Student: The target is adenosylhomocysteine nucleosidase from Cohnella, possibly just one domain, and the design is a 68-residue minibinder.

Target sequence: MKLAIIAPMEEEAAAFKPRLANLRRTGDGEVPIYVGELNGAEAVLLQCGIGKANAAWTTALLVERYRPDAILHCGVAGGLNPELRVGDTVLATELVYSDVDATAFGYAYGQVPQMPAGYPADERLLGIARRAVAEAPLEGAIASGLVTTADSFVNRPSLAASIRSLFPNAQATDMEGAAVAQTAYRLGVPCLIVRSLSDLAGEDAKTTYQSNVDLASERAAAVAEAIALAWLRAEAGGLALR

Starting binder: RPMTMEEYYRRMFEYFEREYREELAAGNYARAMLKLLRALRYLALIYGSPIARDLSDLIEYFQRNYIR

Co-folded model of the target and the binder:
């Protein structure tokens, strides 16, 4: 069983790296891909870069080269649910784009033409994740729900309000999640996105992000590790029961 | 038990200090400098120093101007 961990920025990827054994960068290519082990199983770590395009093409490259059995995408996000705080984590039950608008042609807002309106998490992986986070000694609140993605860092109250109006159940906003999820959907790979809040999207989000990116990155990595270990146990146990 | 943020910062410092040494030995001086800046930022975070903010700004500037 081979797990892929995908994180956008170096801070986010680096938070996960110490949790992997025997980690090696694969060549000197422009795309940072690392191969190592998690609890004796092969793991591949990709730093996908920021934004939808970077996330999509690097995820596709990772899938074609390494053929992972599952994708965990972890990173930080801006909070949209007013009940959540910096350091809380969202398990994305579904990803949508908040900056795709083909409604003139009858598509739902956020829907890429001829794609689903949103990208649900893999149900088995989500079930494993929910049990893992309930059992592990994790810090911060853990929520689950909709995550929105756009090629904008949400630093304006008006943009945050617009997203909340269009997606009133959205928990968080990021810049990569839906692109990873869409790519996994197209390539048939189970996928779950985990995002911890570095800021509360809107007013002063950049300053809050800069102060808290390390906390949020550590939280996302800790949650992702708990899920990854639980996934490895579940897949090994399933094989043993055959 | 959960890792404290101080334990996390120490691990990040050690990780980036090691990467700095590796990049330096490989002659990748721009990458080595970036790894050193990241290591120093985590050291500043261990001390609770406002220098961590200045290092964050410098890292962003360095990435824009000296990393491809």
């Amino acid at each position: 069983m081979k797990l892929a961990i995908i994180a956008p920025m170096e801070e986010e990827a680096a938070a996960f790296k110490p949790r992997l054994a025997n980690l090696r960068r694969t060549g000197d290519g422009e795309v940072p891909i690392y191969v190592g082990e998690l609890n004796g199983a092969e793991a591949v770590l990709l730093q996908c870069g920021i934004g939808k395009a970077n996330a999509a093409w690097t995820t596709a490259l990772l899938v074609e080269r390494y053929r992972p059995d599952a994708i965990l995408h972890c990173g930080v996000a801006g909070g949209l649910n007013p009940e959540l705080r910096v350091g809380d984590t969202v398990l994305a039950t579904e990803l949508v784009y908040s900056d795709v608008d083909a409604t003139a042609f009858g598509y739902a807002y956020g829907q890429v033409p001829q794609m689903p309106a949103g990208y649900p998490a893999d149900e088995r992986l989500l079930g494993i994740a929910r049990r893992a986070v309930a059992e592990a000694p994790l810090e911060g609140a853990i929520a689950s729900g909709l995550v929105t993605t756009a090629d904008s860092f949400v630093n304006r109250p008006s943009l945050a309000a617009s997203i909340r109006s269009l997606f009133p159940n959205a928990q968080a906003t990021d810049m990569e999640g839906a692109a990873v999820a869409q790519t996994a959907y197209r390539l048939g790979v189970p996928c779950l996105i985990v995002r911890s809040l570095s800021d509360l999207a809107g007013e002063d989000a950049k300053t809050t992000y800069q102060s808290n990116v390390d906390l949020a990155s550590e939280r996302a990595a800790a949650v992702a590790e708990a899920i990854a270990l639980a996934w490895l146990r579940a897949e090994a146990g399933g094989l043993a029961l055959r | 038990r959960p890792m404290t943020m101080e334990e996390y910062y120490r691990r990040m410092f050690e990780y980036f200090e090691r990467e700095y040494r590796e990049e330096l030995a490989a002659g990748n001086y721009a990458r080595a400098m970036l790894k050193l800046l990241r290591a120093l930022r985590y050291l500043a975070l261990i001390y609770g120093s406002p220098i961590a903010r200045d290092l964050s700004d410098l890292i962003e500037y360095f990435q824009r101007n000296y990393i491809r």

Where do they meet?

Tutor: Mainly on the target's helical stretches E10 to R19 and T207 to A222, with the loop around E139 nearby. Acidic side chains there surround a less polar patch at A14, A15 and P18. All structures and binding changes here are computed, not measured.

Student: Take the mutant M5P+Y8R+R38Y+R53E. Binder M5 packs against target L215 and E218, and Y8 against A15, D214 and E218. Binder R38 pairs with target E10 and E11, and R53 hydrogen-bonds to Q210.

Tutor: It scores below the start, which stays the running best. The binder shifts: R8 pairs with target D214 and Y38 rests on E10 and E11, but P5 and E53 make no lasting contact. Binder R41 and Y42 also lose their bonds to D214, so the losses probably outweigh the gains.

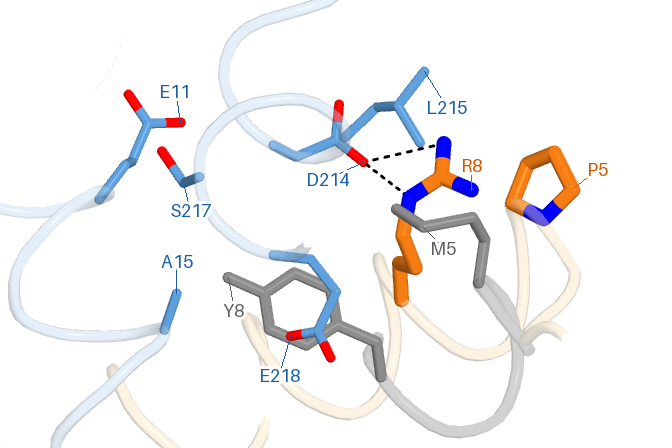
Y8R and M5P near target A15, D214, L215 and E218, with old side chains gray, new ones orange and target residues blue. Dashes in these pictures mark polar contacts in a single prediction; the text counts only contacts that most of the models share.

Student: What about Y8F+F16L+K35L? Besides Y8, this changes binder F16, lying against target E10 and A14, and K35, salt-bridged to E10.

Tutor: Predicted affinity falls sharply, and no reliable placement emerges. Losing a charge partner for target E10 may matter, but the swaps can't be separated.

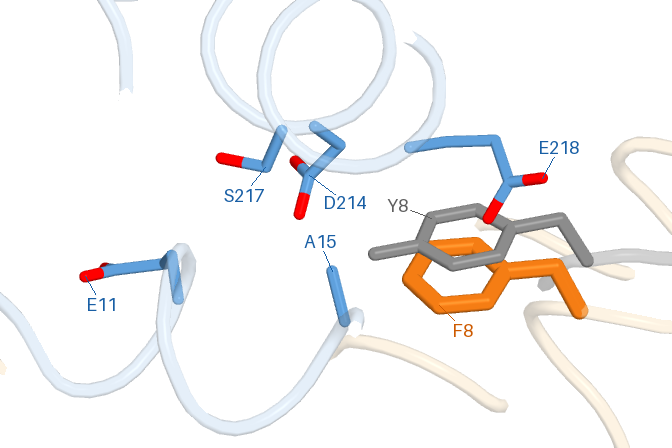
Y8F beside target A15, D214 and E218.

Student: And M3Y+M5T+Y8E+E19D? Binder M3 grazes target R19 and E218, M5 and Y8 both lean on E218, and binder E19 pairs with target K17.

Tutor: Computed binding drops steeply, with the arrangement uncertain. Glutamate at binder position 8 would face target D214 and E218, a plausible source of repulsion.

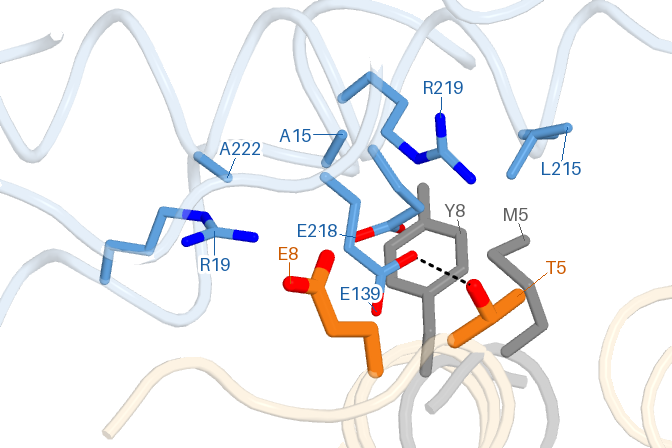
Y8E and M5T near target A15, L215 and E218.

Student: Consider P2S+E19P+L34F+R38E. Binder P2 touches target P137 and E139, L34 brushes E10, and E19 and R38 hold the salt bridges described earlier.

Tutor: This is predicted to destabilize the complex greatly, leaving no trustworthy pose. R38E would set an acid against target E10 and E11, and proline could distort the binder's first helix.

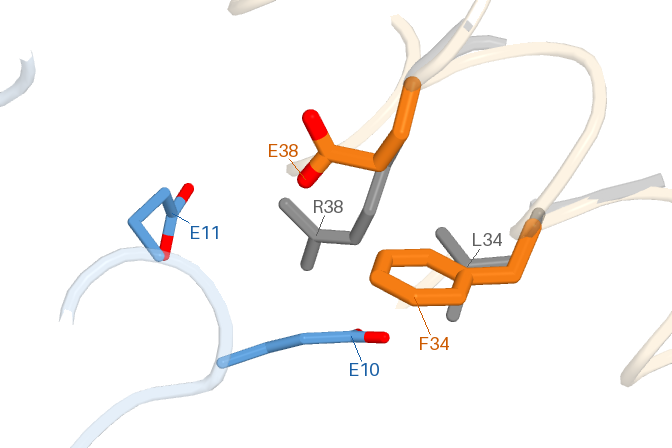
R38E and L34F by target E10 and E11.

Student: How does Y9L+L34V+R53G+E60L fare? Binder R53 bonds to target Q210, while Y9, L34 and E60 only skim D214, E10 and Q210, respectively.

Tutor: It scores below the start. None of the new residues holds a steady contact. The lost hydrogen bond may contribute, as may glycine loosening the binder's third helix.

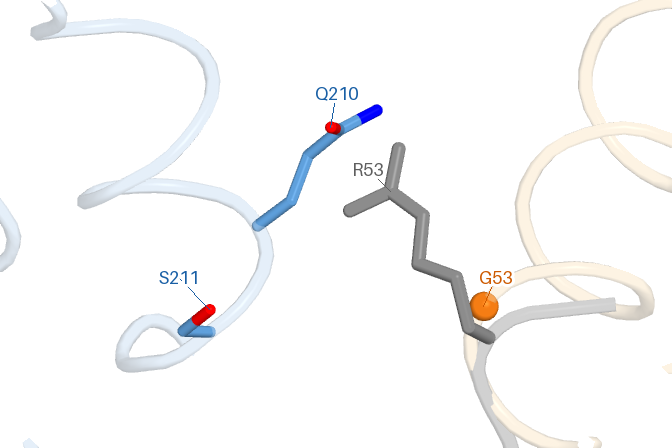
R53G near target Q210 and S211.

Student: Try Y8F+F16H+R38Y. Binder Y8 lies on target A15, D214 and E218, F16 on E10 and A14, and R38 pairs with E10 and E11.

Tutor: Predicted affinity rises, making this the running best. Binder F8 keeps the tyrosine's packing, H16 hydrogen-bonds to target E10, and Y38 packs on E10 and E11 while hydrogen-bonding to E11. Binder R11 and Y15 also gain contact with target P18.

Student: But Y8F and R38Y both appeared in mutants that scored lower.

Tutor: Yes, with different companions, which is why a group's result can't be assigned to one swap. Here, neutral hydrogen-bonding rings seem to suit the target's glutamates, perhaps because they offer both a polar partner and a packing surface.

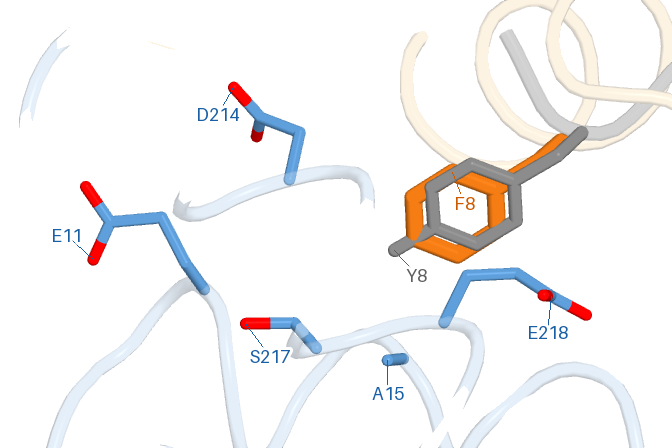
Y8F with target E11, A15, D214 and E218.

Student: From that design, what does P2V+R11E+M12R+R41H do? Binder P2 touches target E139, R11 touches P18, M12 covers A14, A15 and P18, and R41 pairs with D214.

Tutor: It is predicted to diminish binding severely, and the pose is unresolved. Arginine probably suits the nonpolar patch poorly, and a mostly neutral histidine is unlikely to preserve the salt bridge.

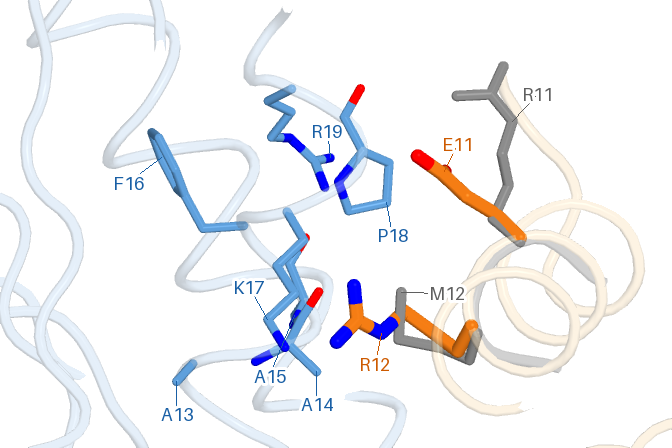
M12R and R11E near target A14, A15 and P18.

Student: And M12L+Y15L+H16Y+R53F? Binder M12 covers that patch, and Y15 packs on target K17 and P18, bonding to K17's backbone. Binder H16 and R53 hydrogen-bond to target E10 and Q210, respectively.

Tutor: Computed binding is essentially unchanged, so the running best stands. Binder L12 packs on target A14 and P18, L15 on K17, and F53 on S211, while Y16 retains a hydrogen bond to E10. Continued packing may make up for the lost polar contacts.

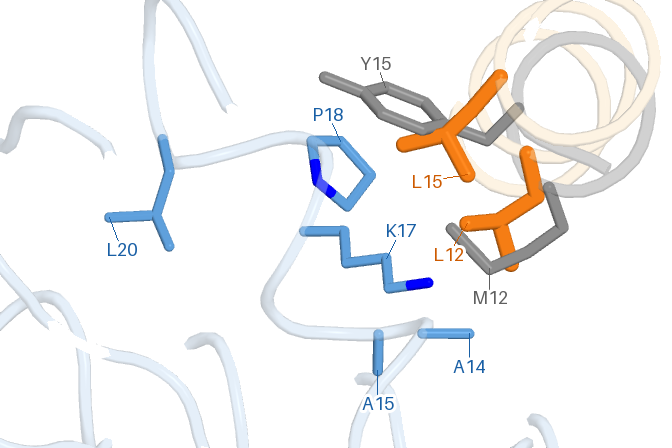
M12L and Y15L beside target A14, K17 and P18.

Student: What of M5I+H16R+R41Y? Binder M5 lies along target D214, L215 and E218, H16 bonds to E10, and R41 pairs with D214.

Tutor: It scores far below the running best, without a dependable structure. Arginine might look a good match for target E10, but target D214 loses its positive partner at the same time, which could be costly.

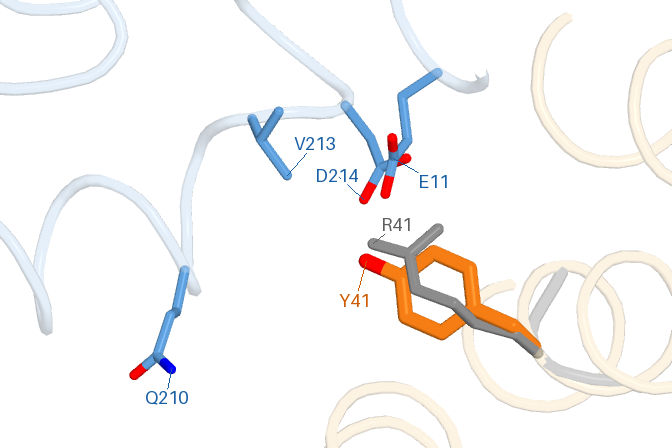
R41Y near target Q210, V213 and D214.

Student: Take M5D+R11F+Y38R. Binder M5 has those same contacts, R11 rests on target P18, and Y38 engages target E10 and E11.

Tutor: Computed binding goes down heavily, and the binder can't be placed with confidence. The start accommodates arginine at position 38, so M5D is a likelier suspect: it would bring a negative charge near target D214 and E218.

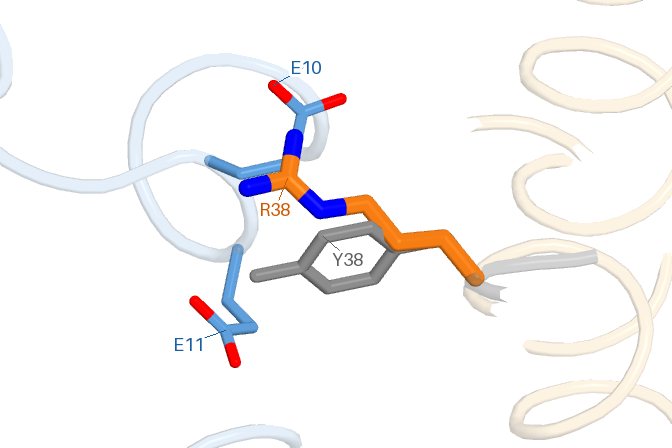
Y38R beside target E10 and E11.

Student: How about Y15R+L37M+R53E? Binder Y15 sits on target K17 and P18, L37 has no regular partner, and R53 bonds to Q210.

Tutor: Predicted affinity falls a long way, with the geometry in doubt. Binder R15 could repel target K17, and R53E adds an acid to an interface that already has many.

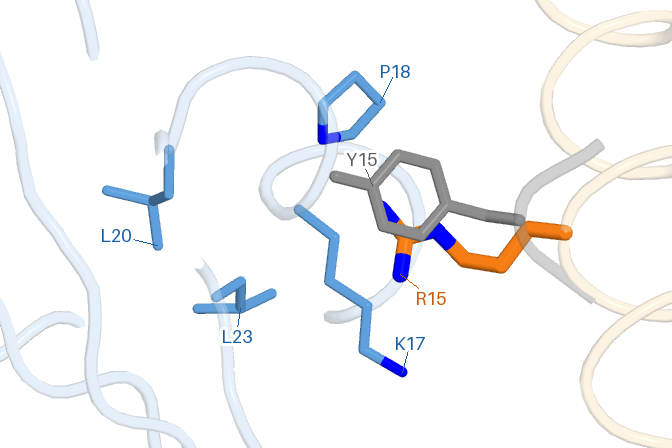
Y15R near target K17 and P18.

Student: And M5K+R31V+R41E+L45H? Binder M5 packs around target L215, R31 is near the like-charged R25, R41 pairs with D214, and L45 grazes D214.

Tutor: The mutant is predicted to destabilize the complex strongly, and no convincing pose appears. Any relief near target R25 may be outweighed by R41E turning attraction to D214 into repulsion.

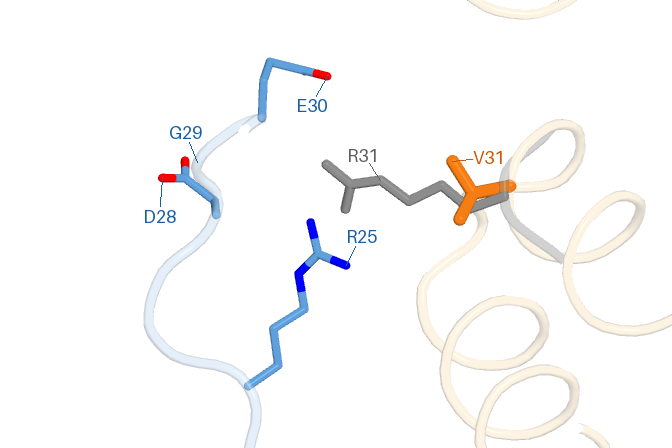
R31V near target R25 and G29.

Student: Consider P2R+R11A+M12L+Y15L. Binder P2 touches target E139, while R11, M12 and Y15 gather around target P18, with M12 also on A14 and A15, and Y15 on K17.

Tutor: This is predicted to boost binding and becomes the running best. Binder R2 keeps the contact with target E139 and forms a salt bridge to E218, despite R219 nearby. Binder A11 packs on target P18, L12 on A14 and P18, and L15 on A14 and K17. Both leucines appeared in the level-scoring mutant, which hints at a role for the new salt bridge or the smaller residue at position 11, though neither is isolated.

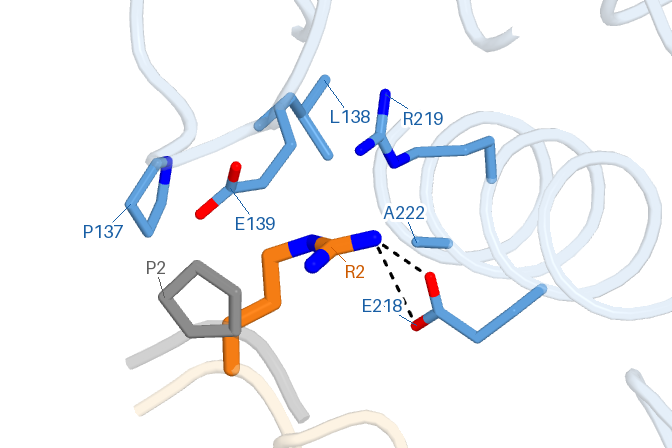
P2R among target E139, E218 and R219.

Student: On that background, what does R2S+F8I+Y38K do? Binder R2 pairs with target E218, F8 packs on A15 and E218, and Y38 bonds to E11.

Tutor: Computed binding goes down markedly, and the binder shifts. Its S2 still touches target E139 but lacks the salt bridge, I8 packs on L215 and E218, and K38 pairs with E10. Binder A11 leaves target P18. Removing both aromatic rings may unsettle the fit more than new contacts can repair.

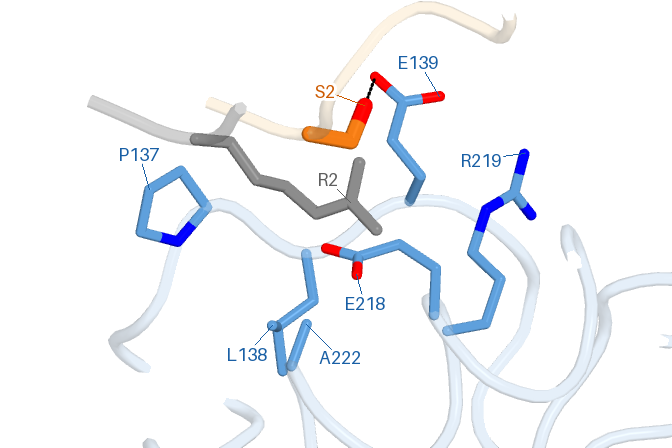
R2S near target E139, E218 and R219.

Student: What about M5H+L12Q+E19L+R31Y? Binder M5 packs on target L215 and E218, L12 on A14 and P18, and R31 on R25, while E19 pairs with K17.

Tutor: It scores well below the running best, and its placement is unreliable. Polar side chains replace hydrophobic ones at positions 5 and 12, and target K17 loses its acidic partner. Either change could contribute.

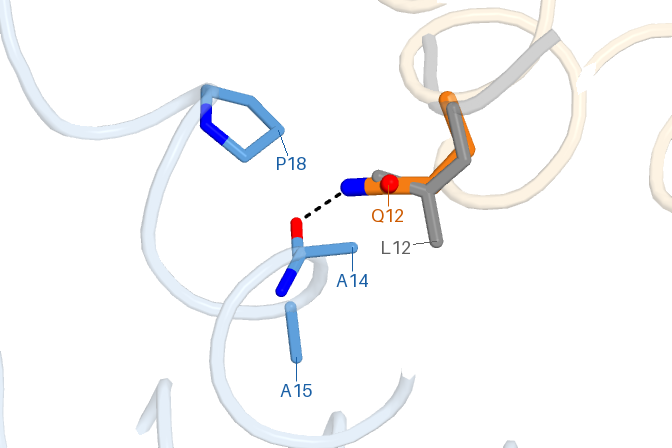
L12Q beside target A14, A15 and P18.

Student: And R41M+L45V+R53L? Binder R41 pairs with target D214, L45 brushes it, and R53 now packs on Q210 and bonds to S211.

Tutor: Predicted affinity drops substantially, with no credible pose. Nonpolar side chains can't supply those bonds. Since the level-scoring mutant lacked R53, losing R41 seems the likelier cause.

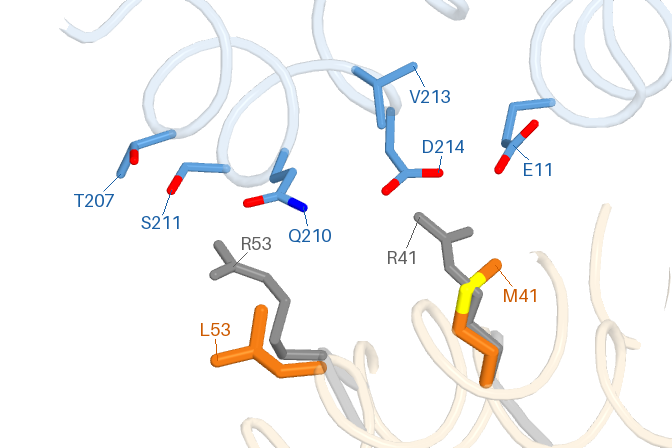
R53L and R41M near target Q210, S211 and D214.

Student: Which design comes out best overall?

Tutor: The one carrying P2R+Y8F+R11A+M12L+Y15L+F16H+R38Y. It scores far above the start, with a confidently predicted interface.

Final binder: RRMTMEEFYRALFELHEREYREELAAGNYARAMLKLLYALRYLALIYGSPIARDLSDLIEYFQRNYIR

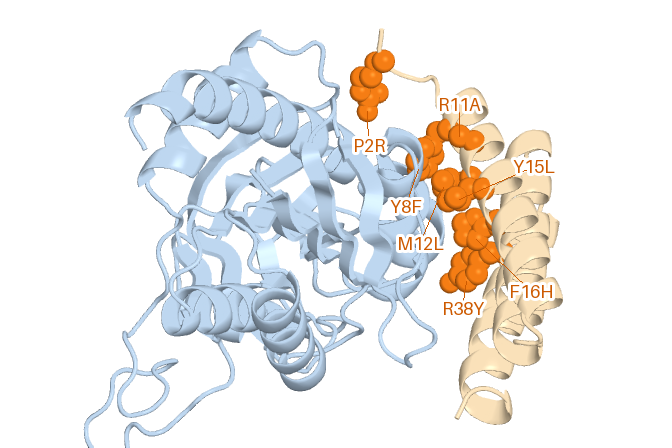
The whole final complex, with the target pale blue, the binder pale orange and side chains that differ from the start as orange spheres.

Student: So what does this target want from a binder?

Tutor: The predictions favor a nonpolar center with matched polar partners around it. Binder M5 and an aromatic ring at position 8 pack around target A15, L215 and E218. Alanine at binder position 11 and leucines at 12 and 15 cover target A14, K17 and P18. Target E10 and E11 are well served by hydrogen-bonding rings at binder positions 16 and 38, with K35 alongside.

The favored salt bridges join binder R41 to target D214, binder R2 to target E218, and binder E19 to target K17. Every mutant replacing R41 scores far lower, while position 53 seems more adaptable.

Because the swaps come in groups, the cautions are inferences: avoid acids at binder positions 5, 8, 38 and 41, polar or charged side chains at 12, a positive charge at 15, and proline within the first helix.